# Shaping a helical minibinder against a SnoaL-like polyketide cyclase

This site poses a mixed chemical problem. The target, a SnoaL-like polyketide cyclase from Geodermatophilaceae, presents a β-sheet where valines, leucines and tryptophans lie beside charged side chains. A binder has to cover the greasy surface while accommodating groups that are costly to pull out of water.

Target sequence: MSVEDNKRLVARAVGEVINGGDLGAVEGLFAPDIARTAREWVAPFRAAFPDVRMQTVALVGEGDSVVGHFRCSGTQTGPWMGRPATGRAFRDVREVYWFTVRGGRIVDWWGLEDNDDRRRQLRSGGAPA

Starting 63-residue binder: YEFNLNPEERIREMINLMVDLIKQIISYNKENPKESPKKKINFVKKALFIYRLFKKAYLKVLQ

Predicted structure:
Amino acid sequence: MSVEDNKRLVARAVGEVINGGDLGAVEGLFAPDIARTAREWVAPFRAAFPDVRMQTVALVGEGDSVVGHFRCSGTQTGPWMGRPATGRAFRDVREVYWFTVRGGRIVDWWGLEDNDDRRRQLRSGGAPA
Amino acid sequence: YEFNLNPEERIREMINLMVDLIKQIISYNKENPKESPKKKINFVKKALFIYRLFKKAYLKVLQ
Repeated sequence: MSVEDNKRLVARAVGEVINGGDLGAVEGLFAPDIARTAREWVAPFRAAFPDVRMQTVALVGEGDSVVGHFRCSGTQTGPWMGRPATGRAFRDVREVYWFTVRGGRIVDWWGLEDNDDRRRQLRSGGAPA
Repeated sequence: YEFNLNPEERIREMINLMVDLIKQIISYNKENPKESPKKKINFVKKALFIYRLFKKAYLKVLQ
């Protein structure tokens, strides 16, 4: 697959699975042997932040790799990382991810999230509702 | 699926990304003080890979 095809696949995973909450789409976007891990990666986050919006700032591809720079926003209505729901919102938290794509499927990923910023916002809180 | 960023925005985003990756390395070391040196080095290598790909792409466009 081309680098552009790989970037489209990652964009679909972000849009359908993370933003859309369609965990059934995991089967078509992630390799079979990583599909459970992908659901386990996304489901707890969406349970804590059902209104999550992970906005793509840039996708860059090279070979089998796609790296993404994202801004993430959401409202904490469930527990997250051992902390009870706050009802507060976070906005524009930076996340970066490195996806590996093979055979038209995501086979691995690794990421960094500015969780210090997210926790700070959730404590001192912008709260959309 | 790449958003349209003008050259000044791309420079700003590259700088913000570098700052963020440095913060993440510092946070990782603070939260994992007993982590083996090998695992700390692997974390940094992965973070640097992400940075290098973004830097390469952003600088290519500026040329």

All structures and outcomes here are computed, so statements about binding describe modelled interfaces that no experiment has checked. Each mutant is compared with the baseline, the best design so far, and its substitutions carry forward only if it takes over that role.

## K46W and L53M

Both positions are on binder helix 2, where K46 lies against target W98 and W110, and L53 meets target E62 and V67. The mutant ranks far worse. The calculation cannot place it reliably, so there are no new contacts to interpret, and either substitution could be responsible.

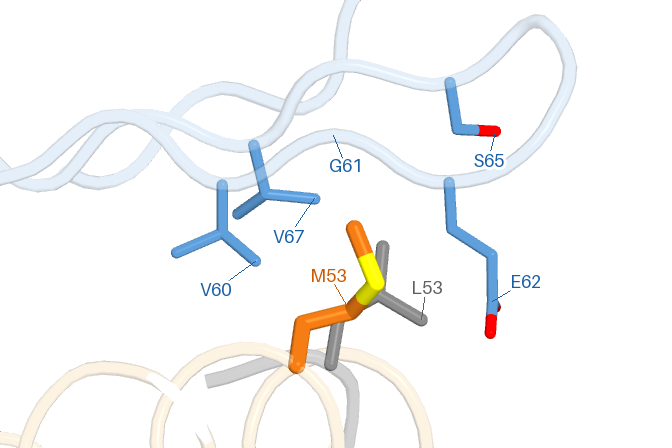
L53M beside target V60, E62 and V67, with the old side chain gray, the new one orange and target residues blue. These views use one predicted model apiece and draw its polar contacts as dashes; a bond that most other predictions lack is treated as absent in the text.

## F3L and Q24Y

F3, in the binder's N-terminal loop, rests on target T56 and V57. Q24, on helix 1, touches target L112 and hydrogen-bonds to the E113 backbone. The ranking hardly moves. Neither new residue holds a lasting contact, and the binder shifts. Its E13 loses a salt bridge to target R71 while its D20 escapes the like charge of target D114, so losses and relief may cancel.

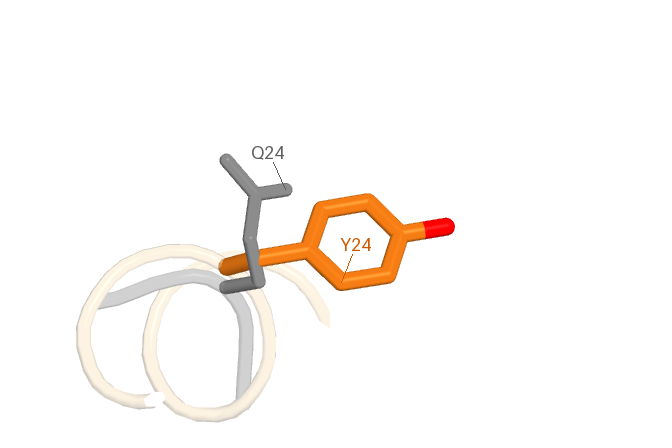
Q24Y, with the old binder superimposed on the new pose and no target residue near enough to draw.

## Y1V and K46I

Binder Y1 only grazes target K7 and L59, whereas K46 covers the tryptophan pair. The calculation strongly disfavors this mutant and finds no dependable binding mode. Suspicion falls on position 46, shared with the first mutant, although neither changes it alone.

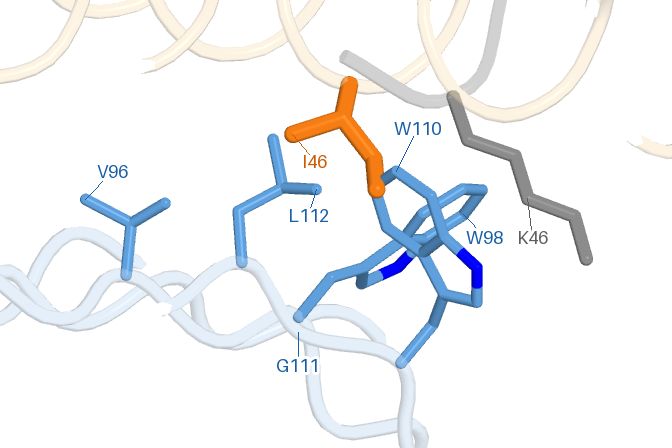
K46I superimposed on the earlier pose, near target V96, W98, W110 and L112.

## Y1M and S27Q

Here the lightly engaged Y1 changes along with helix 1 residue S27, which hydrogen-bonds to target D116. The result is level with the baseline. M1 reaches target A11, Q27 only brushes D116, and binder K23 gains a salt bridge to target D114, which looks like an even trade.

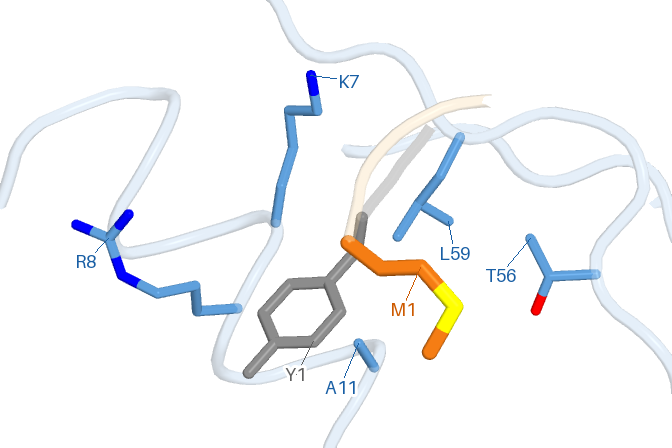
Y1M among target K7, R8, A11 and L59.

## F3A, D20F and S27K

Binder F3 contacts target T56 and V57, and S27 bonds to D116. D20, on helix 1, lies against target R94 but also near the negative D114. This mutant ranks far better and becomes the baseline.

F20 spreads across target R94, V96, L112, E113 and D114. K27 forms a salt bridge with D116, despite the nearby positive charge of target R119. A3 lets go of the target, while binder Y1 settles onto L59. Replacing a repelled carboxylate with a ring that covers nonpolar surface is a plausible source of the gain, but the credit belongs to the set.

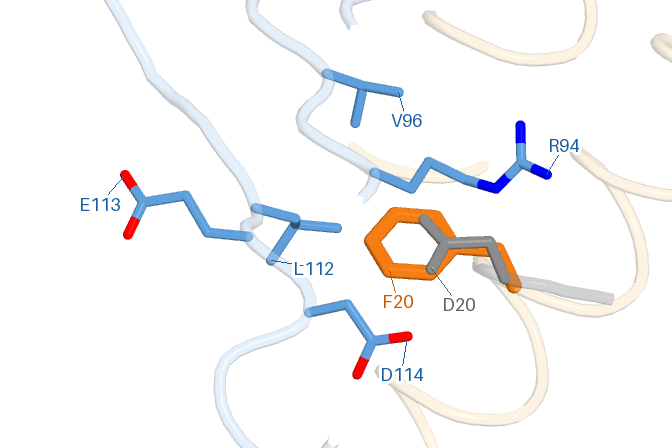
D20F with target R94, V96, L112, E113 and D114.

## N16Y and K46W

N16, on helix 1, skims target R94, and K46 still spans W98 and W110. The pair is heavily disfavored. Y16 leans on R94, but W46 reaches only W110. Binder F49 also loses target S65 and V67, and I50 loses W110, suggesting that the bulky indole disturbs the seating of helix 2.

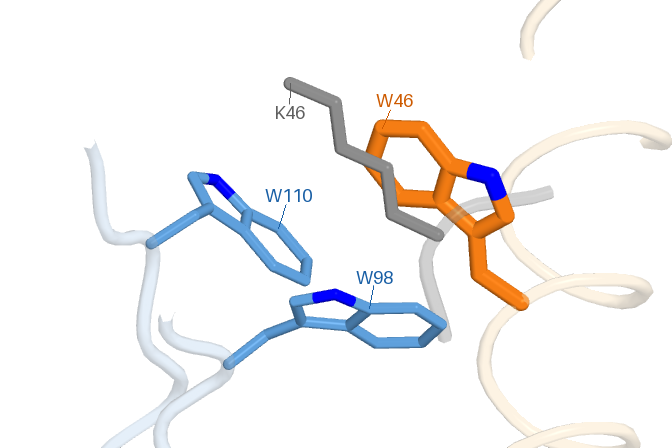
K46W beside target W98 and W110.

## E2K

Loop residue E2 makes glancing contact with target K7, A58 and L59. Reversing its charge leaves the ranking essentially unchanged. K2 forms a main-chain hydrogen bond with the backbone of target V57, an interaction that needs no particular side-chain charge.

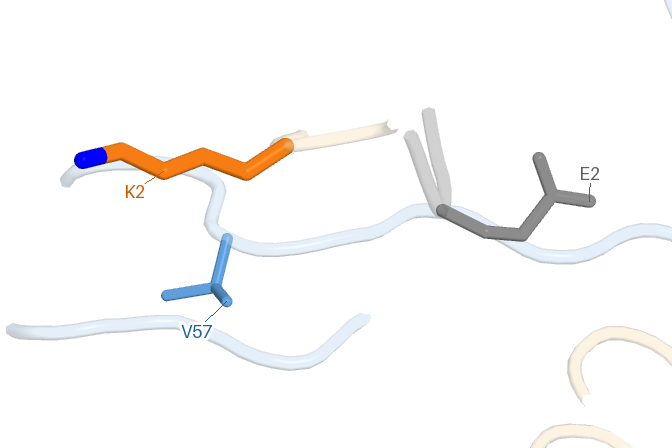
E2K near target V57, with the old binder superimposed on the new pose.

## L17D, K46R and A47L

Helix 1 residue L17 lightly touches target V96. On helix 2, K46 sits on the tryptophans and A47 grazes W110. Together the substitutions rank far worse. The binder adopts a different pose in which none of the new residues keeps a stable contact. A carboxylate near valine or crowding near W110 could contribute, and retaining a positive charge at 46 does not rescue the combination.

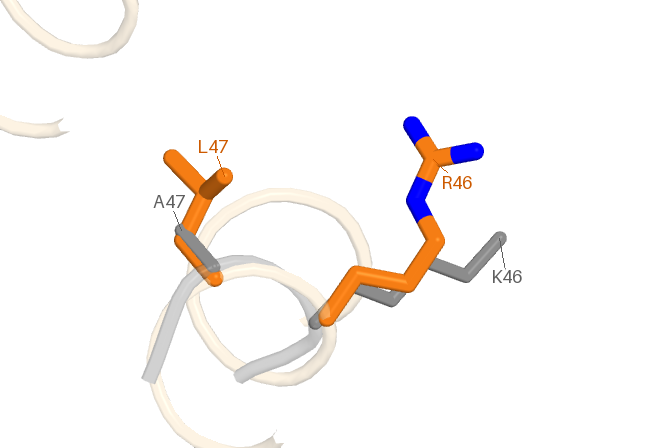
K46R and A47L, with the old binder superimposed on the new pose and no target residue within drawing range.

## Y1R

Binder Y1 now lies against target K7, A11 and L59, with a backbone hydrogen bond to L59. The calculation favors arginine, which joins the baseline. R1 itself keeps only A11, but binder E2 bonds to the L59 backbone, N16 meets target R94, and K23 pairs with target D114, while F49 loses V67. The benefit may come from these adjustments more than from arginine's own contact.

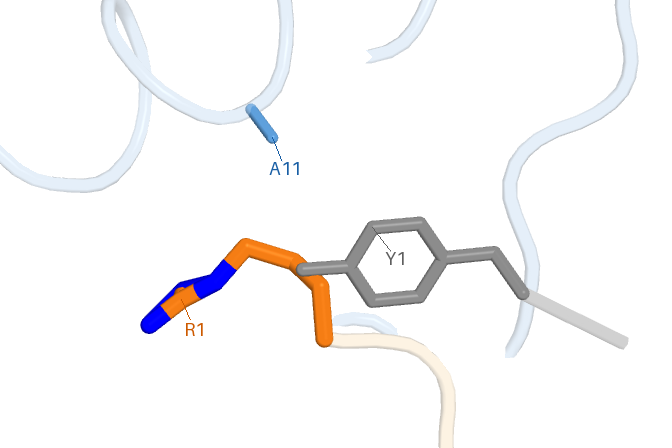
Y1R near target A11, with the old binder superimposed on the new pose.

## F43Y

F43, on helix 2, nestles against target W110 and L112. Adding a hydroxyl makes the design rank worse. Y43 keeps both partners, but binder N16 leaves R94 and Q24 loses its bond to the E113 backbone. The polar group probably fits this hydrophobic spot poorly and nudges helix 1.

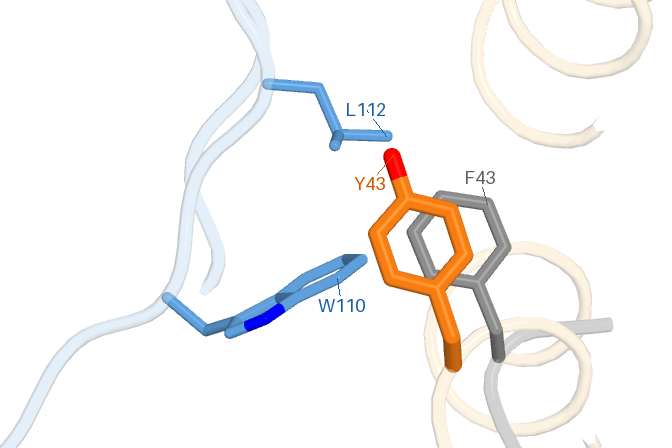
F43Y against target W110 and L112.

## N16E

Binder N16 rests against target R94. Glutamate is neither favored nor disfavored. Despite their opposite charges, E16 makes only marginal contact with R94 and no salt bridge appears.

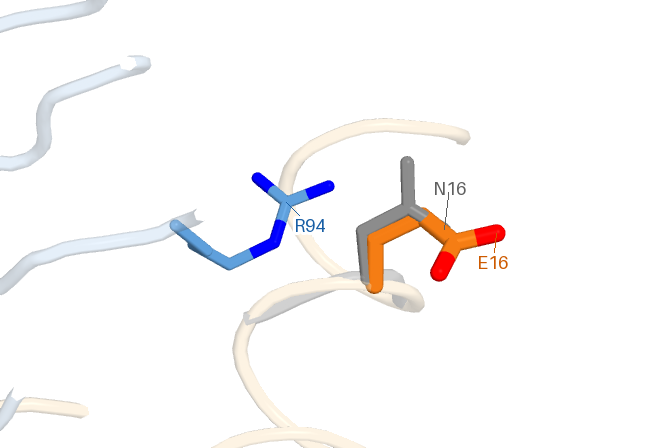
N16E beside target R94.

## L17A and N29L

On helix 1, L17 now contacts target H69, while N29 has no regular partner on the target. The mutant ranks better, and both substitutions are kept. A17 still touches H69, and L29 stays off the interface. Binder E13 gains contact and a backbone hydrogen bond with H69, although the N16 contact and K23 salt bridge disappear. Alanine may let the helix approach the sheet, and leucine may stabilize the helix, but their effects are not separated.

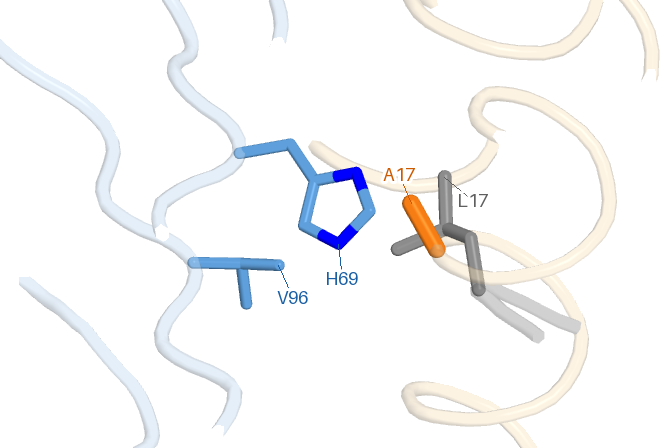
L17A with target H69 and V96.

## F20V and L53Y

Binder F20 covers the target patch around V96 and L112, and L53 meets E62 and V67. This combination falls far below the baseline. V20 retains only R94. Y53 adds target V60 and a hydrogen bond to E62, so lost aromatic coverage at 20 seems the likelier cause, though a cost from tyrosine is not excluded.

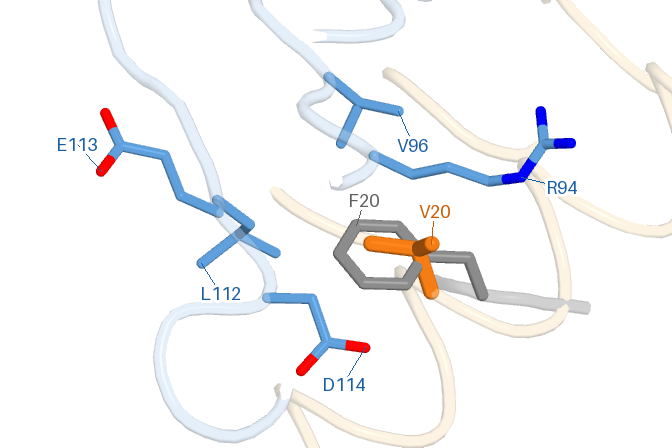
F20V with target R94, V96, L112, E113 and D114.

## A47Y and I50L

Binder A47 sits against target W110, and I50 fits among V67, V96, W98 and W110. The calculation disfavors the mutant by a wide margin. L50 keeps the same partners, but Y47 finds no lasting contact and binder E13 loses its hydrogen bond to H69. Tyrosine may be too large for the space, or leucine's different branching may alter the fit.

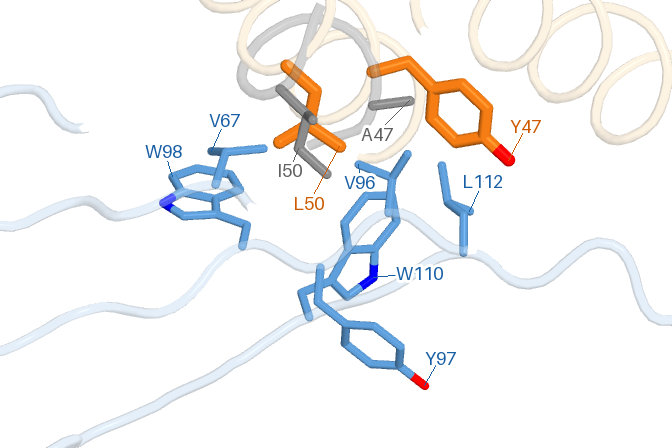
A47Y and I50L near target V67, V96, W98 and W110.

## R1M and A3L

In the loop, R1 brushes target A11 and T56, and A3 makes a backbone hydrogen bond with T56. The mutant ranks about even with the baseline. L3 keeps that bond and adds target Q55 and V57, while M1 remains loosely engaged. Extra side-chain contact here seems to count for little.

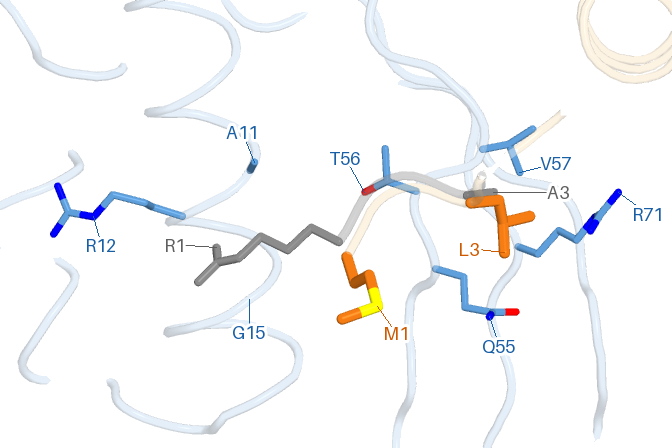
R1M and A3L near target A11, Q55, T56 and V57.

## R1Y and M14H

Binder R1 has only its light contacts with A11 and T56, and M14, on helix 1, has no persistent ones. The pair is favored and becomes the baseline. Y1 hydrogen-bonds to target E4 and lies across K7, R8, A11 and L59, while H14 just reaches A58. Binder L53 also gains target V60. Since Y1R was favored earlier, either the preference at position 1 depends on its surroundings or M14H supplies the gain.

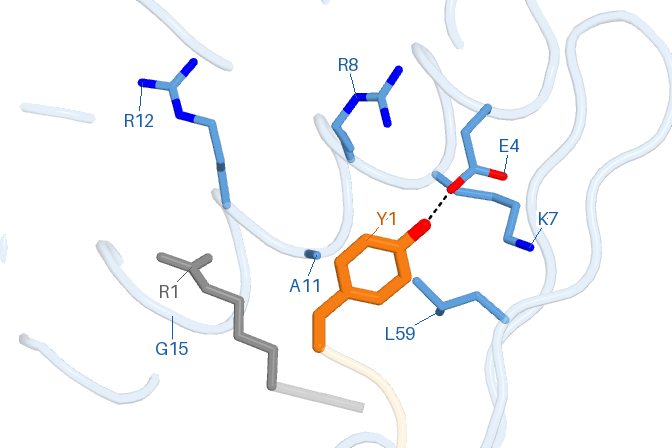
R1Y among target E4, K7, R8, A11 and L59.

## F43W and K46L

Binder F43 touches target W110 and L112, next to K46 on W98 and W110. The mutant ranks worse. Both replacements keep those partners, and binder F49 loses V67, so the contacts explain little of the drop.

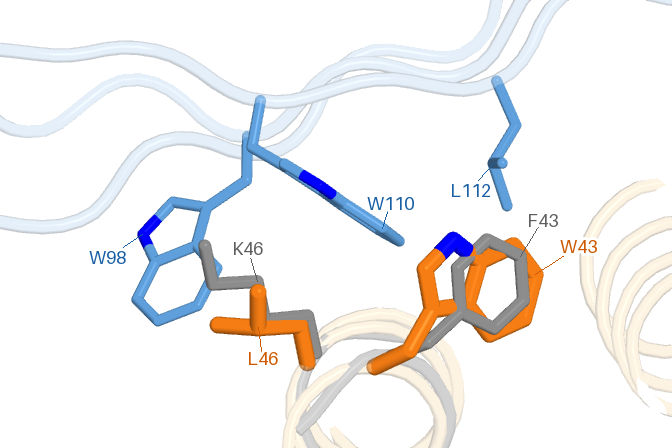
F43W and K46L with target W98, W110 and L112.

## A47R and F54V

A47 abuts target W110, and farther along helix 2, F54 covers V60, V67, G68 and H69. These substitutions are disfavored. R47 reaches W110 and L112, but V54 only skims V67, and binder E13 loses its hold on H69. Valine is probably too short to replace the ring, though arginine may share the blame.

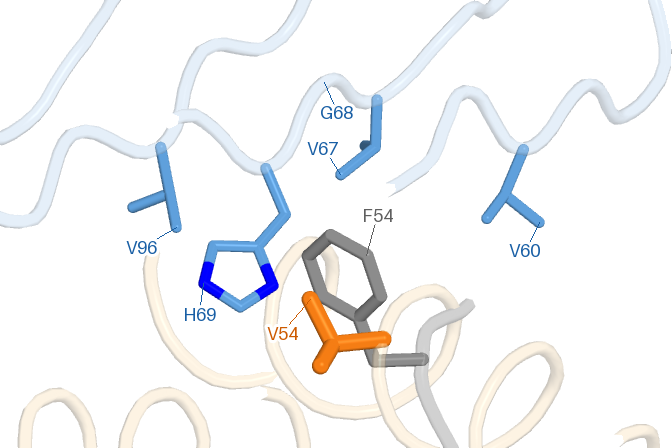
F54V with target V60, V67, G68 and H69.

## The resulting design and what the target wants

The best design is the baseline reached with R1Y and M14H. It ranks far better than the start and has a confidently predicted interface. It carries F3A, M14H, L17A, D20F, S27K and N29L, with position 1 back at tyrosine.

Final sequence: YEANLNPEERIREHINAMVFLIKQIIKYLKENPKESPKKKINFVKKALFIYRLFKKAYLKVLQ

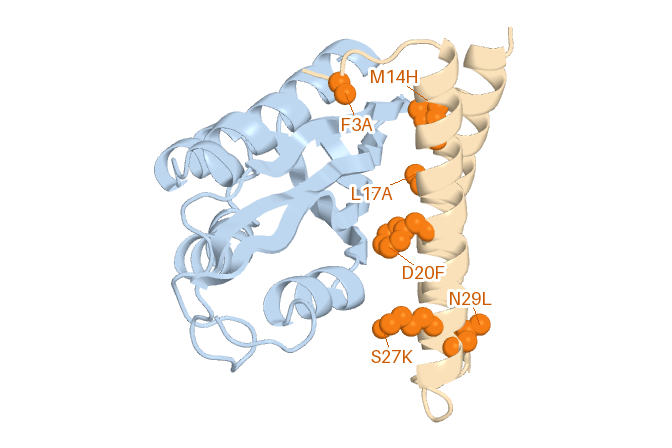
The whole final complex, with the target pale blue, the binder pale orange and side chains that differ from the start as orange spheres.

The predictions favor a largely hydrophobic helix 2 face, with binder F43, F49, I50, L53 and F54 covering the sheet from target V60 and V67 to W98, W110 and L112. Phenylalanine is preferred over tyrosine at 43. Lysine at 46 and alanine at 47 are the safest choices, since every mutant changing either ranks worse, though always alongside other substitutions. Lysine's slender, flexible chain and terminal charge may be what suits the tryptophans.

On helix 1, the favored designs put an aromatic ring at 20 and a small residue at 17. Complementary charges line the rim: binder E13 pairs with target R71, K27 with D116, and R52 and K56 with E62. The N-terminal loop is more tolerant and relies partly on backbone hydrogen bonds. The calculations argue against combinations that shrink the rings at 20 or 54, add bulk beside target W110, or leave an acid facing target D114.